A glutamate on one of the target's helices stood out in this site, a negative charge beside a stretch of aromatic and aliphatic side chains. The target was an archaeal DUF2491 family protein, or possibly one domain of it, and the binder was a helical miniprotein of 85 residues.

Target sequence: MDMGFFDRLFGKKSPATPEDMILANIQAIGLESFPDDEGAVWNVDTIYLDNGVYLVETSPVPHVGYERIRFHLSQPNVSGVMAADYWENGQWNGLFSS

Starting binder: MTEKERAKEVAHQLFPMLLMVALIVLQGKELPKEKRQEGKRKARKLIKEKEKAIEKFENEEKKKYFKRLLRSAKRNLKKLEEMDQ

This is the structural model for those sequences.
Amino acid sequence: MDMGFFDRLFGKKSPATPEDMILANIQAIGLESFPDDEGAVWNVDTIYLDNGVYLVETSPVPHVGYERIRFHLSQPNVSGVMAADYWENGQWNGLFSS
Amino acid sequence: MTEKERAKEVAHQLFPMLLMVALIVLQGKELPKEKRQEGKRKARKLIKEKEKAIEKFENEEKKKYFKRLLRSAKRNLKKLEEMDQ
Repeated sequence: MDMGFFDRLFGKKSPATPEDMILANIQAIGLESFPDDEGAVWNVDTIYLDNGVYLVETSPVPHVGYERIRFHLSQPNVSGVMAADYWENGQWNGLFSS
Repeated sequence: MTEKERAKEVAHQLFPMLLMVALIVLQGKELPKEKRQEGKRKARKLIKEKEKAIEKFENEEKKKYFKRLLRSAKRNLKKLEEMDQ
């Protein structure tokens, strides 16, 4: 099997951690939701767990209108997204909840 | 209301819709068909409304930005339409 440099650089053979899944999930959501001229993706700055909910702080690609978005995930996959907040005026403000 | 304030309002209304449609696309058929159809109806209504609002903007860069967001939502709606055929 021929495996290119690019595949080896970005491939991981170890089991996916919750953090790995969350990173991939946020990238997929960003790419699917918002077109990006250079293929830039949202930066995940912090992931922490609070009472069983993953709080994922991101810095969206410029030009989406928000400096920071925080996702609430009940589990690491895409179906776990329960809510999102945006940062404005020194505090988190509700954007949506499902 | 200023055009800056209107732009912020449009973004705040569009952003949840863009996320909702993307989440539905990414879940695909794992999400019940009724939920996918509800999401499509909500997205179609909002897109139609915001197309009219966006054309009223005088700032061409903001207009171009919002049109790009609408195209992304429409692309995802097309994916959902094809999925439900």

Every structure here was a computer model, and every effect on binding was predicted from those models rather than measured.

The binder's first helix lay across the target's I29, F34, Y66, L95 and F96, while its third helix met the loop around P35 and the nearby H63 and V64. Both helices reached the glutamate, E32. Each variant made one substitution in the running best, which at first was the starting design.

The L19W substitution enlarged a first-helix leucine that rested against the target's W42, F71 and F96. Predicted binding was greatly reduced. The tryptophan kept those neighbours and added I29, so the contacts alone did not explain the loss. Its rigid ring may have been too bulky to sit comfortably among them.

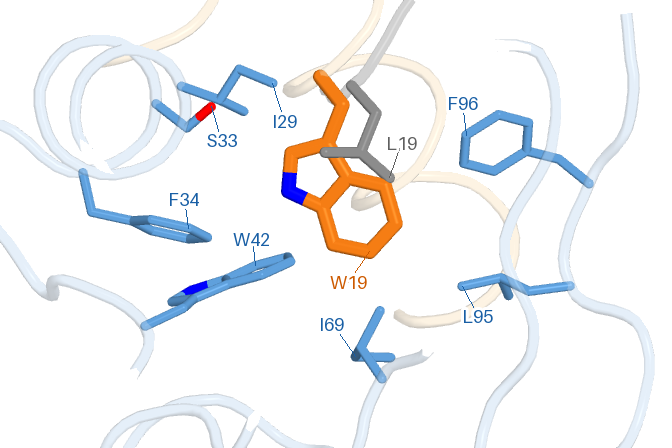
L19W is shown with the old side chain in gray, the new one in orange and target residues, including W42 and F96, in blue. Only one of the repeated predictions is pictured each time, with dashes for its possible hydrogen bonds; the text goes by what most predictions agree on, which may be fewer bonds.

On the third helix, L69R put a charge in place of a leucine that touched the target's F34. This left predicted binding essentially unchanged. The arginine still met F34, and added a salt bridge to D37 and a hydrogen bond to the H63 backbone. These bonds may only have repaid the cost of stripping water from the charged groups. Leucine was retained.

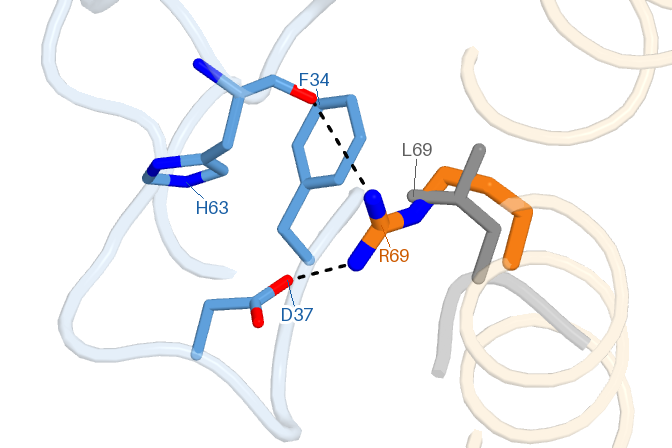
L69R is shown with target residues F34, D37 and H63.

V25A trimmed a first-helix valine that lay against the target's E32. Predicted binding was reduced. Alanine scarcely reached the glutamate, which suggested that the valine's branches had supplied useful contact surface.

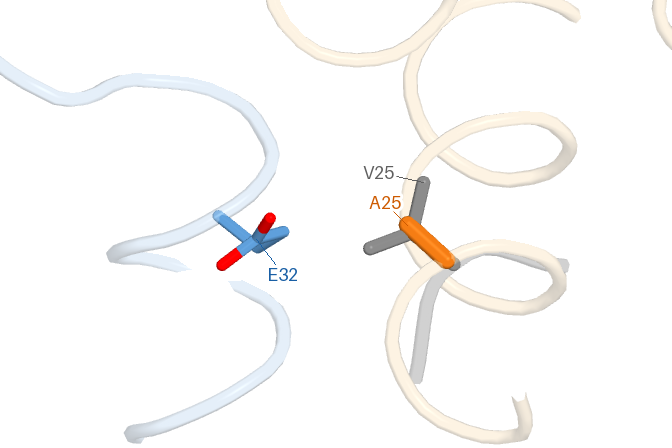
V25A appears beside the target's E32.

H12V replaced a first-helix histidine that hydrogen-bonded to the target's Y66 and leaned on Y86 and L95. The variant had reduced predicted binding. Valine only grazed Y66, probably lacking both the reach and the polar ring needed to engage this group of residues.

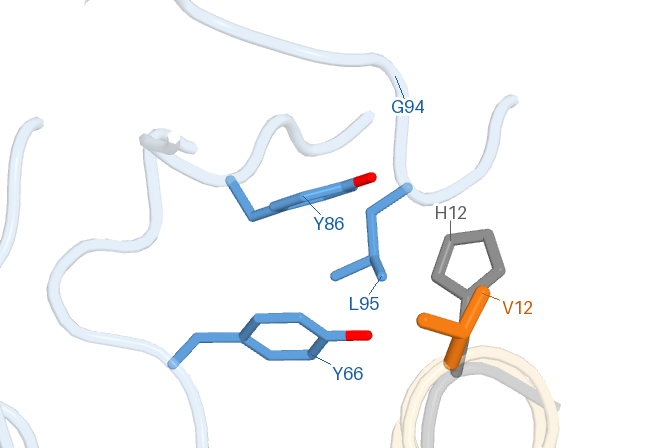
H12V is drawn with the target's Y66, Y86 and L95.

K79D reversed the charge of a third-helix lysine that formed a salt bridge with the target's E32. A reduction in predicted binding followed. The aspartate set one negative charge near another, and the binder's Y65 and S72 lost hydrogen bonds to the target backbone. The missing ion pair was a likely cause, perhaps compounded by repulsion.

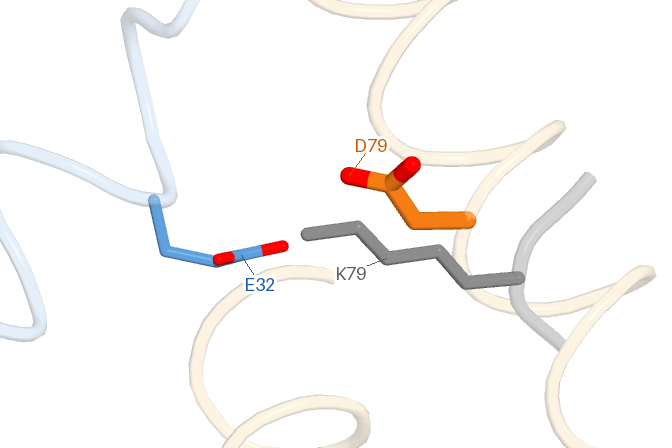
K79D is shown with the target's E32.

In L23Y, an aromatic ring replaced a first-helix leucine seated against the target's I29 and V81. Predicted binding was sharply reduced. The tyrosine left both partners for S79, touching it and hydrogen-bonding to its backbone. The ring apparently could not fit the leucine's place, and the new bond was poor compensation.

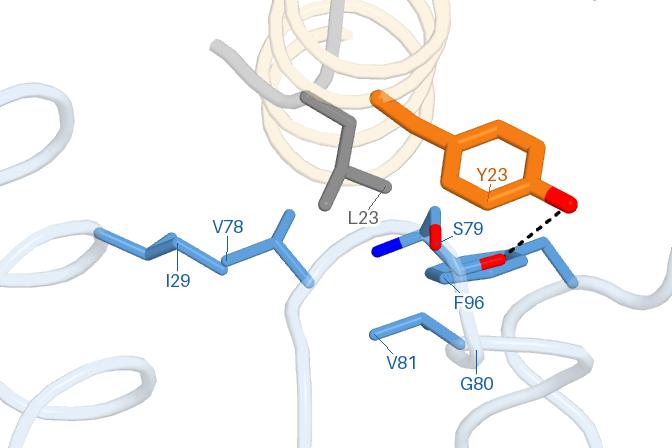
L23Y appears among target residues including I29, S79 and V81.

L26S put a small polar residue in place of a first-helix leucine nestled among the target's A28, I29, E32 and V78. Predicted binding was greatly reduced. The model gave no reliable placement for this binder, so its contacts could not be read. Loss of a hydrophobic anchor was a plausible explanation.

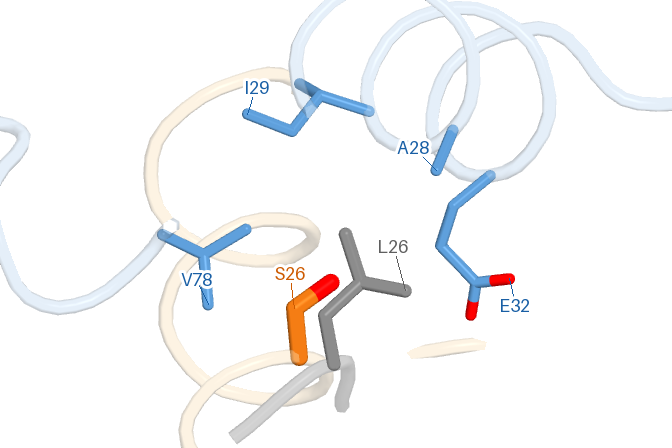
L26S is drawn with the target's A28, I29, E32 and V78.

A11K lengthened a first-helix alanine that had only brushed the target's Y66. Predicted binding was greatly improved, and the variant became the running best. The lysine lay along G65 and Y66 and hydrogen-bonded to the G65 backbone. Its long stem and polar tip seemed to suit this loop, since a backbone carbonyl can accept a bond from an amine. The gain came even though the binder's H12 and Y65 each lost a hydrogen bond.

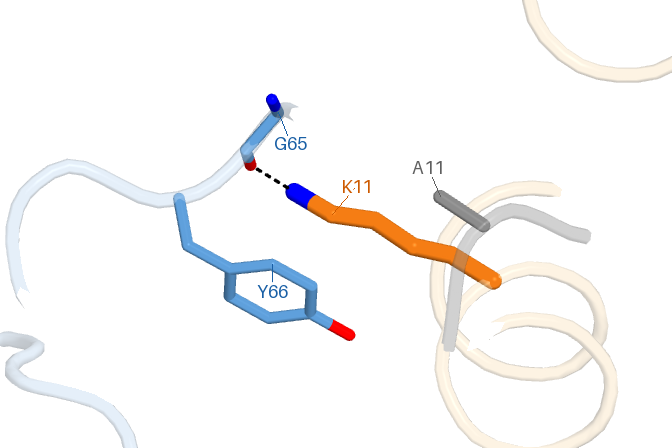
A11K is shown beside the target's G65 and Y66.

With K11 in place, L23I changed the branching of the leucine that touched the target's I29 and V81. Predicted binding was about the same. Isoleucine kept both partners and added V78, suggesting that this patch accepted either aliphatic shape at this size. The substitution was not carried forward.

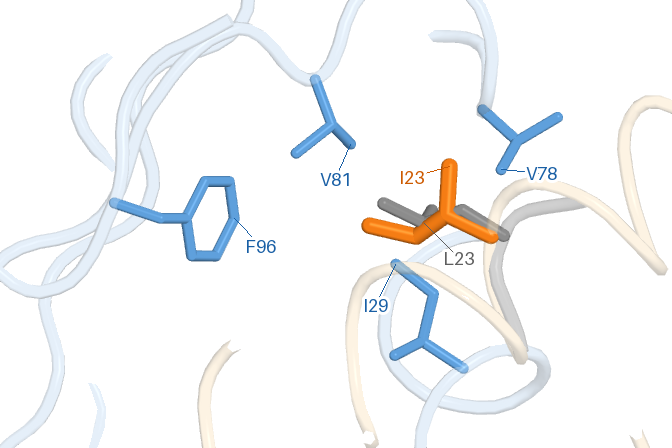
L23I appears with the target's I29, V78, V81 and F96.

F15T removed a large first-helix ring that contacted the target's F34, W42, V64, Y66, I69 and L95. Predicted binding improved, making the design with K11 and T15 the running best. Threonine kept F34, Y66 and L95 as neighbours and hydrogen-bonded to Y66. The binder's H12 also regained its bond to Y66, while K11 shifted its bond to the target's V64 backbone. A better polar arrangement around the tyrosine may have outweighed the lost hydrophobic surface.

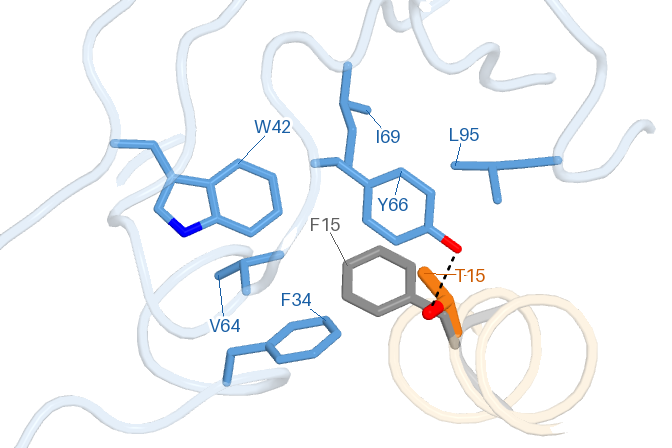
F15T is drawn among target residues including F34, W42, Y66 and L95.

P16Y exchanged the adjacent proline, which sat against the target's L95 and F96, for tyrosine. Predicted binding was strongly reduced. The new ring touched only F96, and the binder's H12 and T15 both lost their bonds to the target's Y66. Although proline often disturbs helices, its compact shape or its effect on the backbone probably helped to position these neighbours.

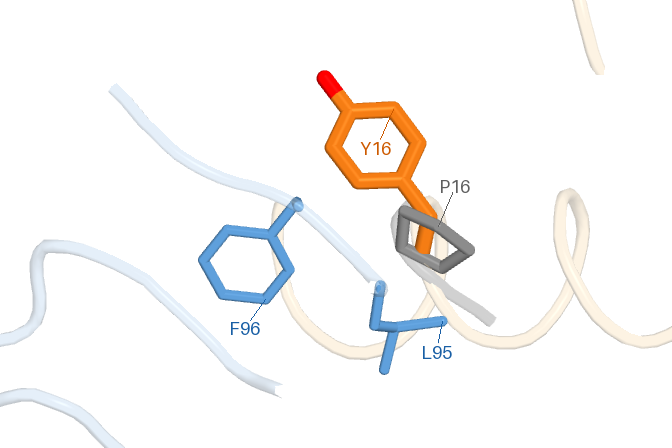
P16Y is shown with the target's L95 and F96.

L26Q introduced an amide where leucine met the target's A28, I29, E32 and V78. This reduced predicted binding. Glutamine still reached A28, I29 and V78, but neither it nor the binder's V25 rested on E32. Its length presumably preserved part of the fit, while its polar end was ill suited to a largely nonpolar patch.

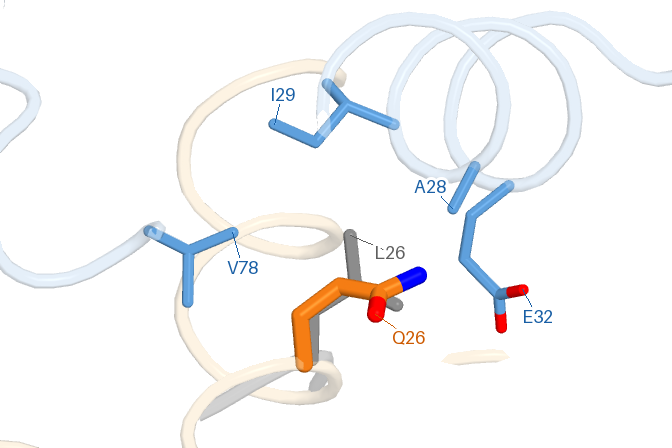
L26Q appears among the target's A28, I29, E32 and V78.

K79M swapped the lysine paired with the target's E32 for an uncharged chain of similar size. Predicted binding was reduced. Methionine made only glancing contact with E32, and the other contacts held. Together with K79D, this implied that the positive charge itself was useful, and that merely avoiding repulsion was not enough.

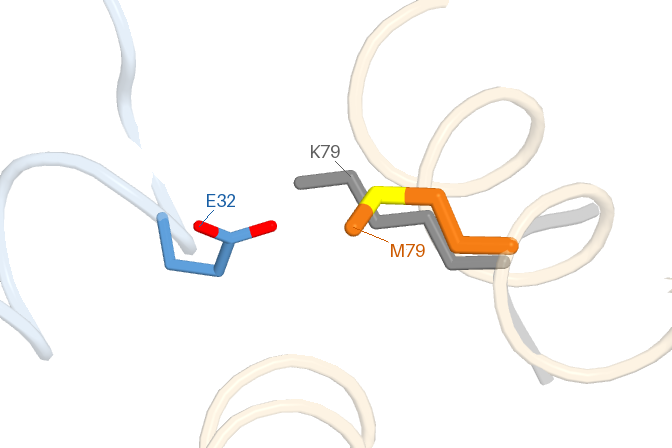
K79M is drawn beside the target's E32.

Q27L made a hydrophobic residue of a first-helix glutamine that touched the target's V78 and S79. The reduction in predicted binding was large. Leucine met S79 and F96 in a shifted pose, in which the binder's K8 lost its salt bridge to the target's E88, and H12 and T15 lost their bonds to Y66. The substitution seemed to unsettle contacts far along the helix.

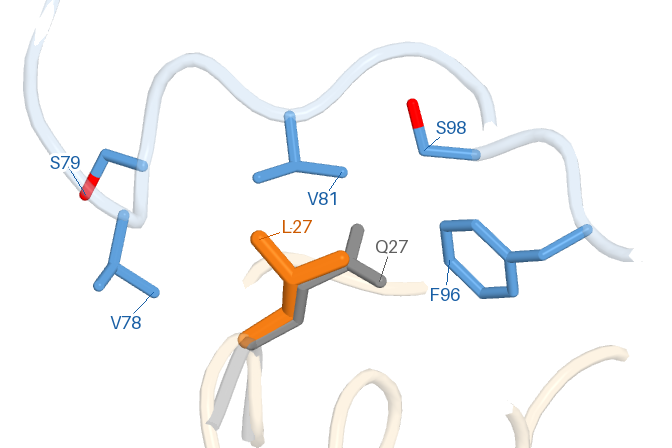
Q27L is shown near the target's V78, S79 and F96, with the old binder superimposed on the new pose.

T15R placed a long, charged side chain where threonine touched the target's F34 and L95 and hydrogen-bonded to Y66. Predicted binding was greatly reduced. Arginine bonded to the G65 backbone and, through its own backbone, to Y66, but gave up F34 and L95. The binder's K11 and H12 lost their bonds to V64 and Y66, so the arginine probably competed with its neighbours for the same stretch of target.

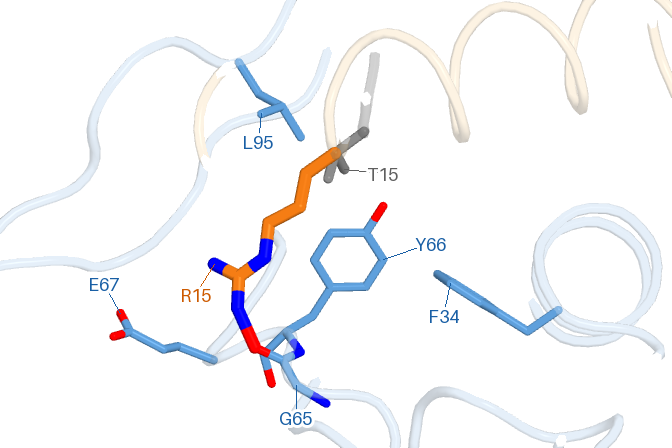
T15R appears with target residues including F34, G65, Y66 and L95.

Q27M replaced the glutamine beside the target's V78 and S79 with a similarly flexible methionine. Predicted binding was sharply reduced. Both local contacts survived and offered no explanation, although elsewhere the binder's Y65 and R68 lost hydrogen bonds to the target backbone. Taken with Q27L, the result suggested that a polar side chain here helped to keep the binder seated.

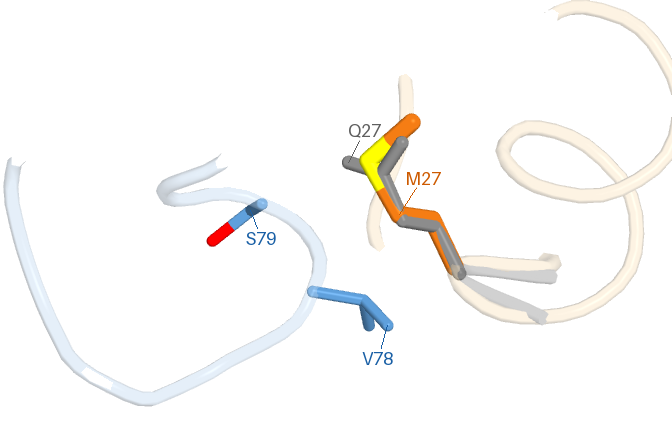
Q27M is drawn with the target's V78 and S79.

K11Y put a ring in place of the lysine that lay against the target's Y66 and bonded to the V64 backbone. The variant showed much reduced predicted binding. Tyrosine touched V64 and G65 without that bond, and the binder's T15 lost its bond to Y66. The earlier benefit of lysine therefore seemed to depend on flexibility and an amine tip more than on added bulk.

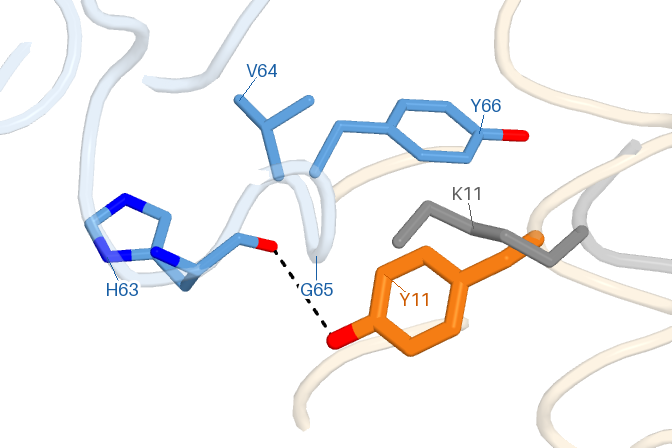
K11Y is shown with the target's H63, V64, G65 and Y66.

R75Y altered a third-helix arginine that only skimmed the target's P35. Predicted binding was reduced. The tyrosine found no consistent partner, and the direct contacts did little to explain the result. Removing a positive charge from the vicinity of an acidic surface may have contributed.

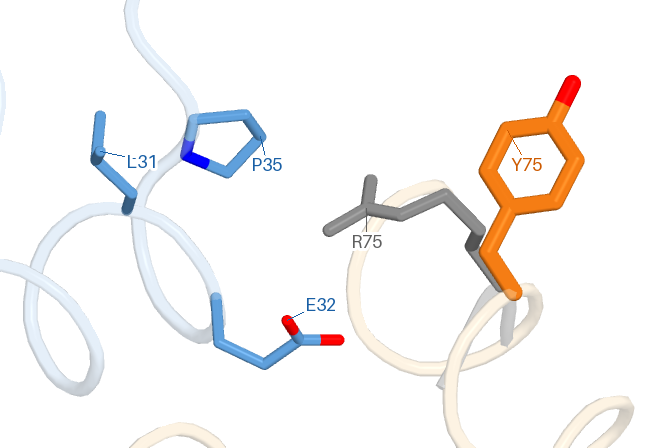
R75Y appears with the target's L31, E32 and P35.

The best design overall carried A11K and F15T. Its predicted binding was greatly improved over the start, and its interface was modelled with confidence.

Final binder: MTEKERAKEVKHQLTPMLLMVALIVLQGKELPKEKRQEGKRKARKLIKEKEKAIEKFENEEKKKYFKRLLRSAKRNLKKLEEMDQ

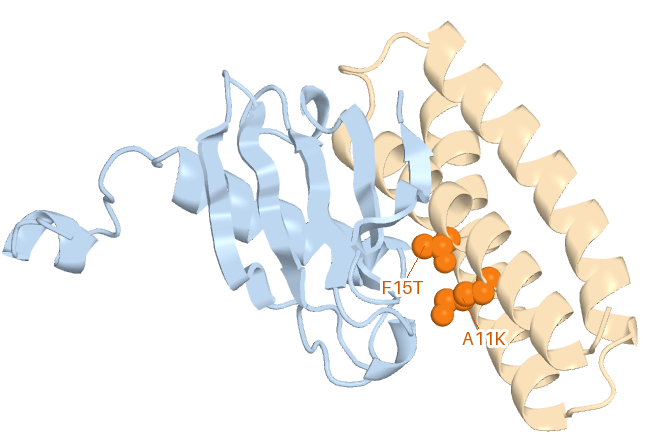
The final complex is shown with the target in pale blue, the binder in pale orange and the side chains that differ from the start as orange spheres.

The predictions favored a first helix that met the target's hydrophobic surface with moderately sized nonpolar side chains. On the binder, this meant proline at 16 against the target's L95 and F96, leucine at 19 beside F96, and leucine or isoleucine at 23 against I29 and V81. Valine at 25 rested on E32, and leucine at 26 fitted among A28, I29, E32 and V78. The large aromatics tried at 16, 19 and 23 were disfavored, as were a smaller residue at 25 and polar ones at 26.

Around the target's Y66, the models preferred a polar group of binder residues: a flexible lysine at 11 to reach the backbone, with histidine at 12 and a small threonine at 15 to hydrogen-bond to the tyrosine. Tyrosine at 11, valine at 12 and arginine at 15 all fared worse. Elsewhere on the binder, the predictions favored glutamine over hydrophobic residues at 27, arginine over tyrosine at 75, and a positive charge at 79 to pair with the target's E32. New contacts often brought no predicted gain, particularly when they came at the expense of the hydrophobic fit or the bonds around Y66.